Biochemist: The target is a monooxygenase from Streptomyces: MIVMVNTFTLRPDTTAEQFEALFDKVSDLALDHPGYIDHTFVRDQGDPTRYFNVARWENGEEYQNFMKMDAHTAFFPEVIAITEVRPALYEVELEFDESAA

The starting design is this minibinder: LELKFPNAGYVYIFRDMDGNLRLVAVKIDDATDEEVEELIEQAKELVKEYPDAIVVLFLEDGSFIKIFLDNGEIEVTYN

Co-folded model of the target and the binder:
Amino acid sequence: MIVMVNTFTLRPDTTAEQFEALFDKVSDLALDHPGYIDHTFVRDQGDPTRYFNVARWENGEEYQNFMKMDAHTAFFPEVIAITEVRPALYEVELEFDESAA
Amino acid sequence: LELKFPNAGYVYIFRDMDGNLRLVAVKIDDATDEEVEELIEQAKELVKEYPDAIVVLFLEDGSFIKIFLDNGEIEVTYN
């Protein structure tokens, strides 16, 4: 399992509504994609120009296949026009399993 | 990384935490077909060196070219 963390900072003339609508369209591509588990999209309470998305994928290959999709690629110019994106990819080191507790 | 993009409107580079190159996105402005082809050849060399990388060349008409490895083979796609 891998975790993808994207940090977004809105550019000065971008509204939250504009970006949230765009992100919703992009995330819809992932919902039924093989290997998609879930995501959590949040806005920084201390800085309303910042958002984080934490997405879980079964493995790096399925995530990379999503990154290769033309429909996903086509959104990239729109996303970078209105935000600064800082992506980070993580491997899971520790996970608490309620069934083990 | 020694990609030369003299006509680029922007260059975006994503590396994971281990430094592995994952994405190179370049907006190409005012380039001839020959200049684009040369960039494609450079992108092919890059993905051989960084097999997890995707290179995307965004053209002025809104189309894009992607270069990546698929099952060890270089793929070049046009959209």

Structural biologist: Every structure and outcome here is computed, and none comes from a measurement.

Biochemist: Comment on whether the binder edits R22M and L23R favour or disfavour predicted binding.

Structural biologist: They favour predicted binding. The starting design has no reliable placement on the target, but this variant docks. On the binder's second strand, M22 grazes target M67 and R23 hydrogen-bonds to target H72. Arginine's long reach may help anchor the strand, though neither edit can be credited alone. This variant becomes the reference, the best design so far.

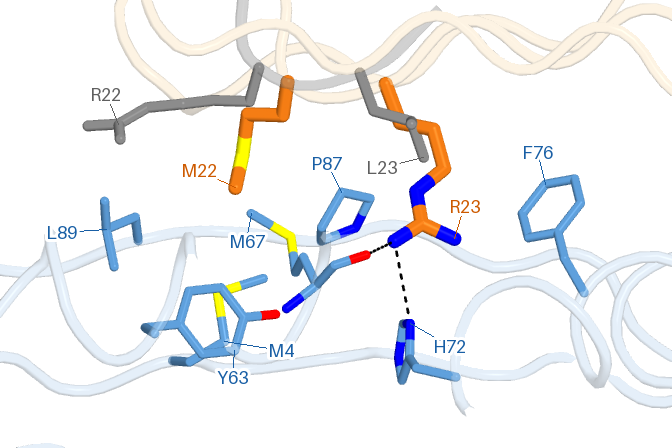
R22M and L23R near target M67 and H72, with old side chains gray, new ones orange and target residues blue. Here and below, any dashes link polar atoms that lie close in one sampled model; some don't hold up in repeat predictions, and the text doesn't count them.

Biochemist: Would the I54L and F64I variant be a stronger or a weaker candidate?

Structural biologist: Weaker, the model suggests. In the reference, binder I54 on strand three rests against target M67 and K68, while F64 on strand four covers target D70, T73 and A74. The variant has no dependable pose. Both replacements are hydrophobic, so shape may matter on this helical surface.

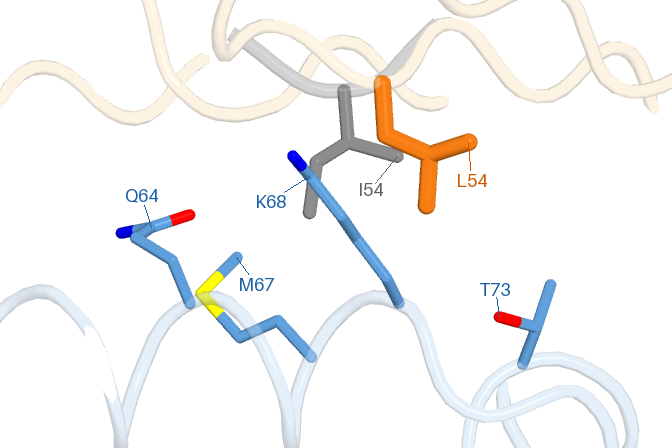
I54L beside target Q64, M67, K68 and T73.

Biochemist: Can you tell me whether F14V with F64L improves or worsens binding?

Structural biologist: It worsens predicted binding. Binder F14, on the first strand, normally lies against target P87. With both rings replaced by smaller side chains, the placement becomes uncertain, perhaps because too little nonpolar surface is buried.

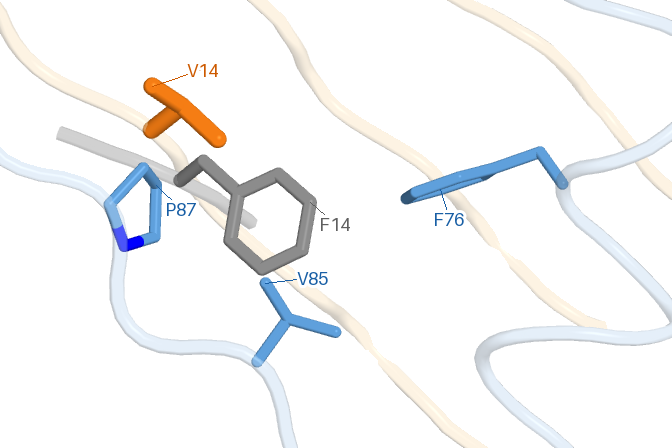
F14V near target F76, V85 and P87.

Biochemist: Do D52V and N79Y make the binder bind better?

Structural biologist: No, it is predicted to bind worse, with no settled pose. In the reference, the backbone of binder loop residue D52 hydrogen-bonds to target Q64, and N79 on strand five bonds to target D70. Valine keeps that backbone but may alter the loop, while tyrosine may be too long to replace the small amide.

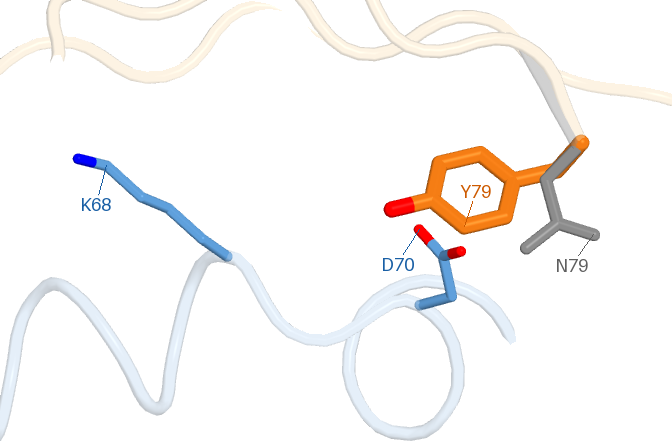
N79Y near target K68 and D70, with the variant laid onto the reference pose.

Biochemist: What would you expect from F14I and F64Y?

Structural biologist: Expect weaker binding, likely. The model cannot place this variant reliably. Isoleucine changes the shape offered to target P87, and tyrosine adds a hydroxyl to the ring covering target D70, T73 and A74. Either could be responsible.

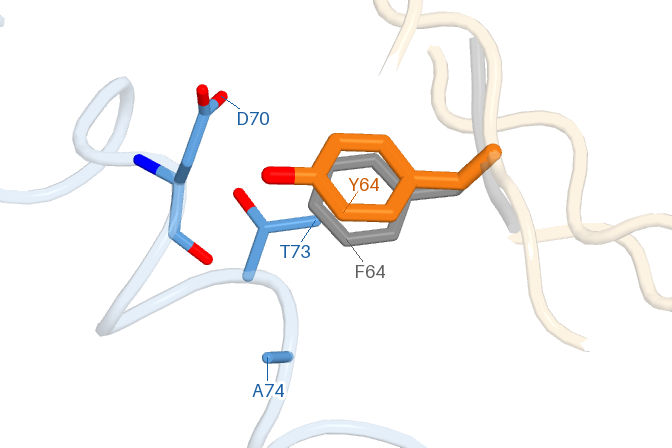
F64Y near target D70, T73 and A74, with the variant laid onto the reference pose.

Biochemist: I only have budget for variants predicted to improve binding. Does F14M with I54V qualify?

Structural biologist: It doesn't; predicted binding goes down and the docking is uncertain. Flexible methionine replaces the rigid ring against target P87, and valine offers one carbon fewer to target M67 and K68. Both contacts could plausibly loosen.

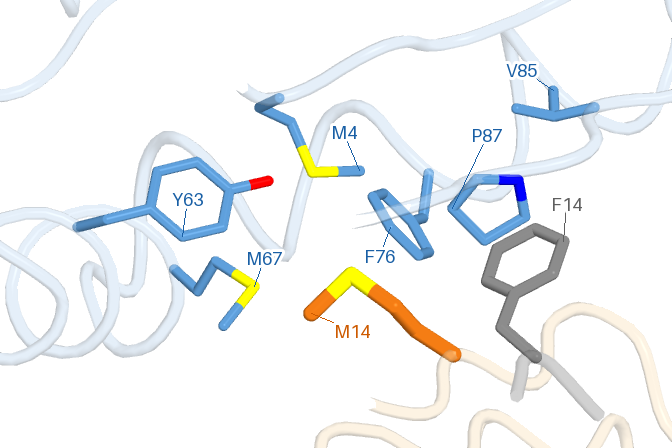
F14M near target M67, F76, V85 and P87.

Biochemist: Comment on how F14Y and F58R affect predicted binding.

Structural biologist: They strongly disfavour it in the model, and no clear pose emerges. Binder F58, on strand three, nestles against target T73, F76 and P77. Arginine would bring a charge to that largely nonpolar patch, and tyrosine a hydroxyl near target P87. Burying either without a partner could be costly.

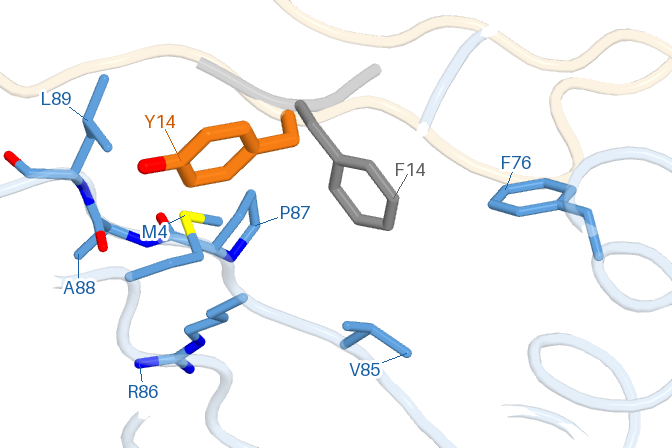
F14Y near target F76, V85 and P87, with the variant laid onto the reference pose.

Biochemist: Is R15K with F68A a stronger or a weaker candidate?

Structural biologist: Weaker by prediction, without a trustworthy placement. Binder R15 on strand one has no lasting target contact, whereas binder F68 on strand four leans on target K68. A ring can cover lysine's hydrocarbon stem as alanine cannot, so I suspect F68A, though it is not isolated.

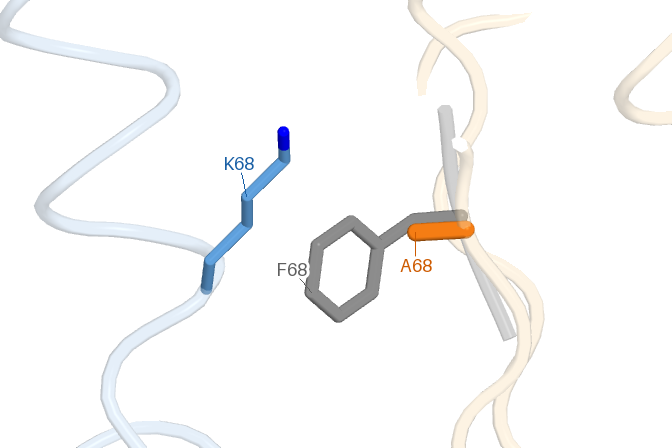
F68A beside target K68.

Biochemist: Do Y10E and D52H improve or worsen binding?

Structural biologist: Neither; the prediction looks neutral, so the reference stays. Binder Y10 on strand one touches target I80, and glutamate gives up that contact. H52 keeps the bond to target Q64, as a backbone interaction allows. Binder R23 also loses its bond to target H72. The contacts don't explain why these losses cost so little.

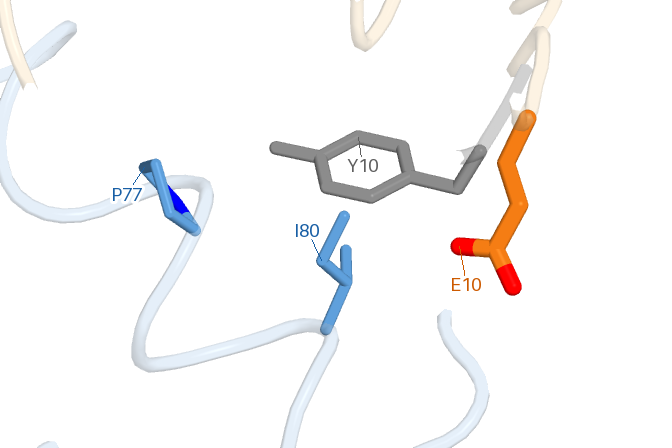
Y10E near target P77 and I80.

Biochemist: Does binding get better with F14I and R23V?

Structural biologist: No, predicted binding is worse, and the pose is unresolved. Valine cannot make the hydrogen bond from binder R23 to target H72, and the side chain facing target P87 changes too. The previous variant tolerated losing that bond, so its loss is probably not the whole explanation.

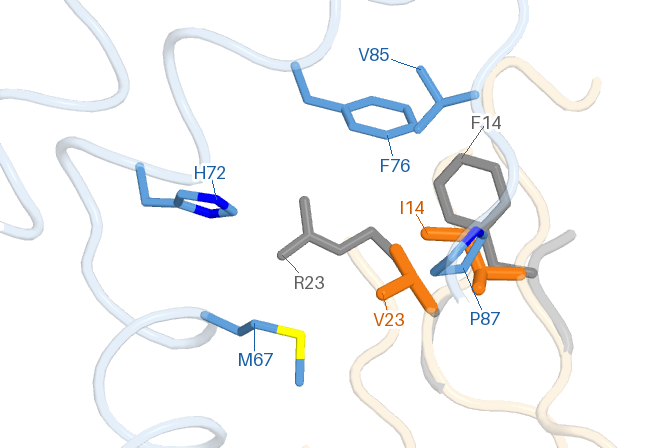
F14I and R23V near target H72, F76 and P87, with the variant laid onto the reference pose.

Biochemist: What would you expect if F14I and M22S were applied?

Structural biologist: Expect stronger binding, probably. Binder I14 reaches target F76 as well as P87, so its branched side chain seems to suit the space between them. S22 gives up methionine's faint contact with target M67, and the hydrogen bonds from binder R23 and D52 disappear. F14I has also appeared in two poorer variants, so its effect may depend on the accompanying edit. Both edits enter the reference.

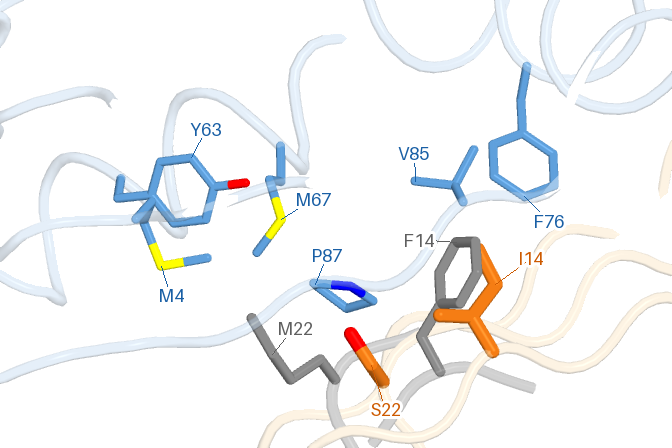
F14I and M22S near target M67, F76 and P87.

Biochemist: Does I54V with F64I qualify for my budget?

Structural biologist: It doesn't; predicted binding drops sharply, with no convincing pose. Binder I54 against target M67 and K68 and binder F64 against target D70, T73 and A74 both shrink. That probably leaves too little bulk against the helical surface.

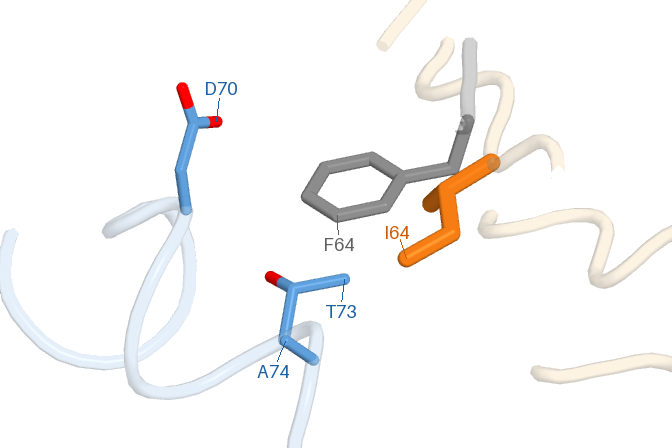
F64I beside target D70, T73 and A74.

Biochemist: Do M17N and F58Y favour or disfavour binding?

Structural biologist: They favour predicted binding, and both are carried forward. Binder Y58 still meets target T73 and P77, no longer touches F76, and adds a hydrogen bond to the T73 backbone. Unlike arginine, tyrosine keeps a ring here while offering a polar tip. In the binder's loop, N17 retains methionine's contact with target A88 but loses Y90. Binder R23 also gains a bond to the target M67 backbone, so the benefit may be shared.

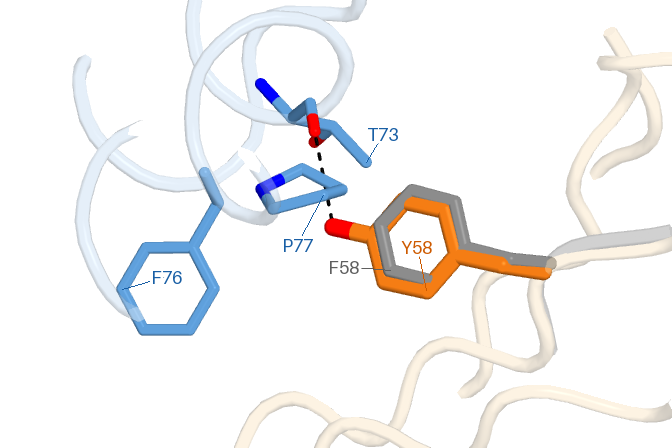
F58Y beside target T73, F76 and P77.

Biochemist: Would Y12E with F64K be stronger or weaker?

Structural biologist: Much weaker in the predictions, with no reliable docking. Binder Y12 on strand one lies against target F76 and I80 and hydrogen-bonds to target E84 and the V85 backbone. Glutamate removes the ring and brings a negative charge near E84, while lysine removes the ring over target T73 and A74. Both look like poor matches.

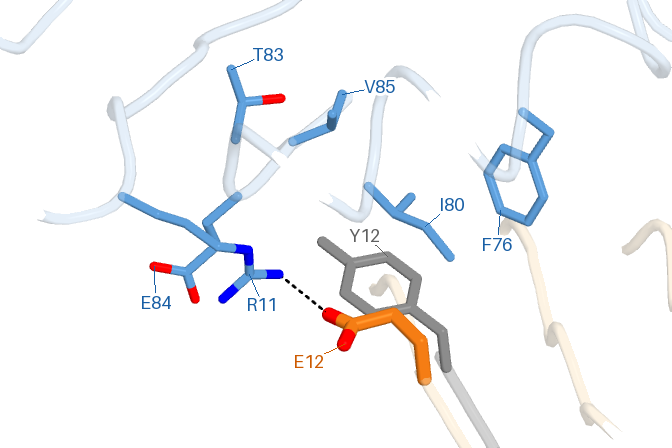
Y12E near target F76, I80, E84 and V85.

Biochemist: Can you tell me whether D18N and S22M improve or worsen binding?

Structural biologist: They improve predicted binding and join the reference. Binder S22 only brushes target P87, whereas the restored methionine spans target M67 and P87, a good nonpolar match. Loop residue 18 makes no persistent contact either way, but binder N17 gains a bond to the target L89 backbone, and D52 regains its bond to target Q64. Removing the charge at 18 might help indirectly.

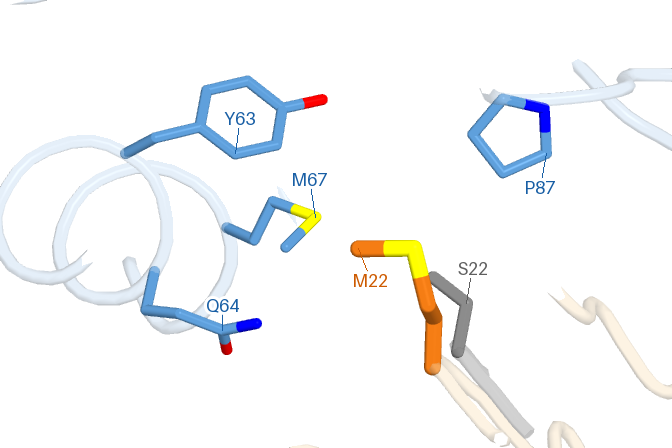
S22M near target M67 and P87.

Biochemist: Do F5T and F64R make it bind better?

Structural biologist: No, it is predicted to bind far worse. Binder loop position 5 has no regular target contact before or after. R64 forms a salt bridge with target D70 and still touches T73 and A74, but binder N79 loses its bond to D70, and M22 loses target M67 and P87. Arginine may compete for D70 and shift the binder, or F5T may disturb the fold.

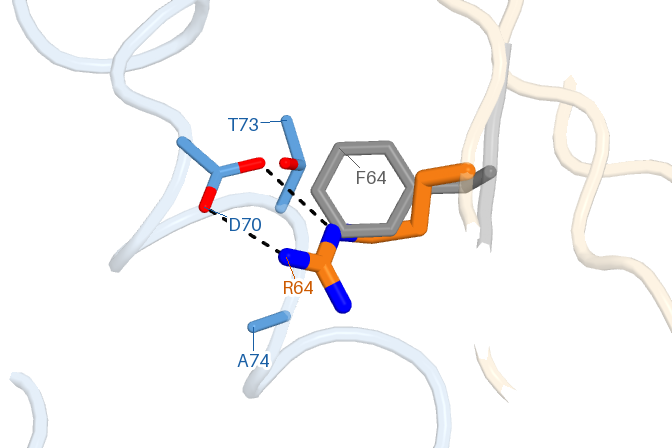
F64R beside target D70, T73 and A74.

Biochemist: What would you expect from R23V and F64S?

Structural biologist: Expect much weaker binding; the model finds no firm placement. In the current reference, binder R23 bonds to target H72 and the M67 backbone while lying along F76. Valine lacks both the reach and the donors, and serine at 64 leaves little to cover target D70, T73 and A74.

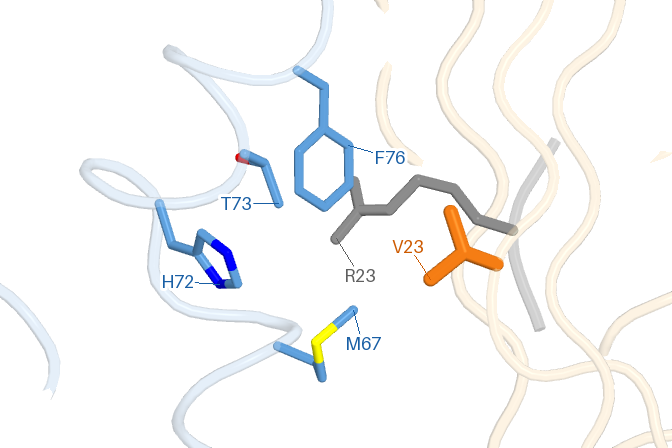
R23V near target M67, H72, T73 and F76.

Biochemist: Does R15Y with F64R earn a place in my budget?

Structural biologist: It doesn't; predicted binding goes down. Binder position 15 only skims target P87 with either side chain. R64 hydrogen-bonds to target T73 and touches T73 and A74, but loses phenylalanine's contact with D70. Both F64R variants fare worse, which suggests that a polar bond does not make up for the ring.

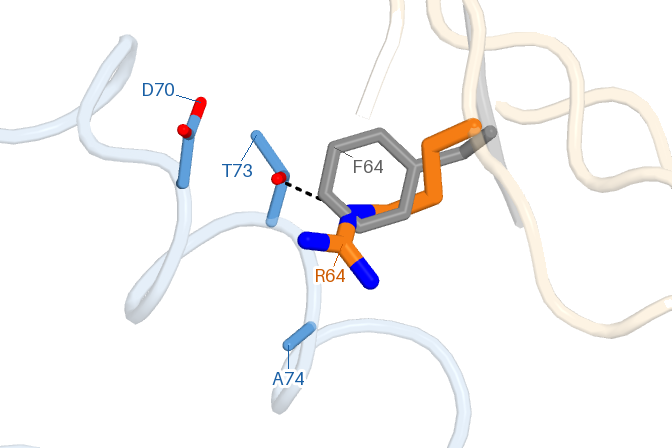
F64R near target D70, T73 and A74.

Biochemist: Which design is best overall?

Structural biologist: The one carrying F14I, M17N, D18N, R22M, L23R and F58Y. It has a confidently modelled interface and far better predicted binding than the start: LELKFPNAGYVYIIRDNNGNLMRVAVKIDDATDEEVEELIEQAKELVKEYPDAIVVLYLEDGSFIKIFLDNGEIEVTYN

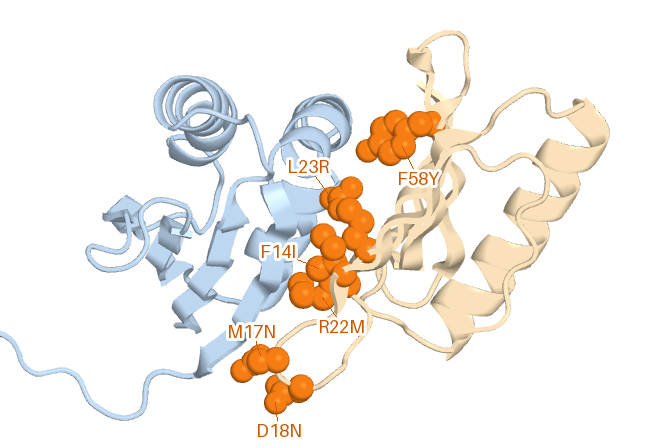
The final complex, with the target pale blue, the binder pale orange and side chains that differ from the start as orange spheres.

Biochemist: What does this target want from a binder?

Structural biologist: The predictions favour a sheet that covers nonpolar patches and bonds to exposed backbone, though paired edits make each preference an inference. Around target M67, F76, I80 and P87, they favour tyrosine at binder 12, a branched hydrophobe at 14 and methionine at 22. Arginine at binder 23 reaches target H72 and the M67 backbone, and asparagine at 17 bonds to the target's strand backbone.

Along the target's helical surface, they favour isoleucine at binder 54, tyrosine at 58 and phenylalanine at 64 and 68, with binder K66 and N79 providing polar partners for target D70. Binder positions 10 and 52 appear more tolerant.

They argue against shrinking I54, F68 or R23, and against charges at binder 12 or 58. Above all, they favour keeping binder F64: every variant replacing it fares worse, even one that gains a salt bridge.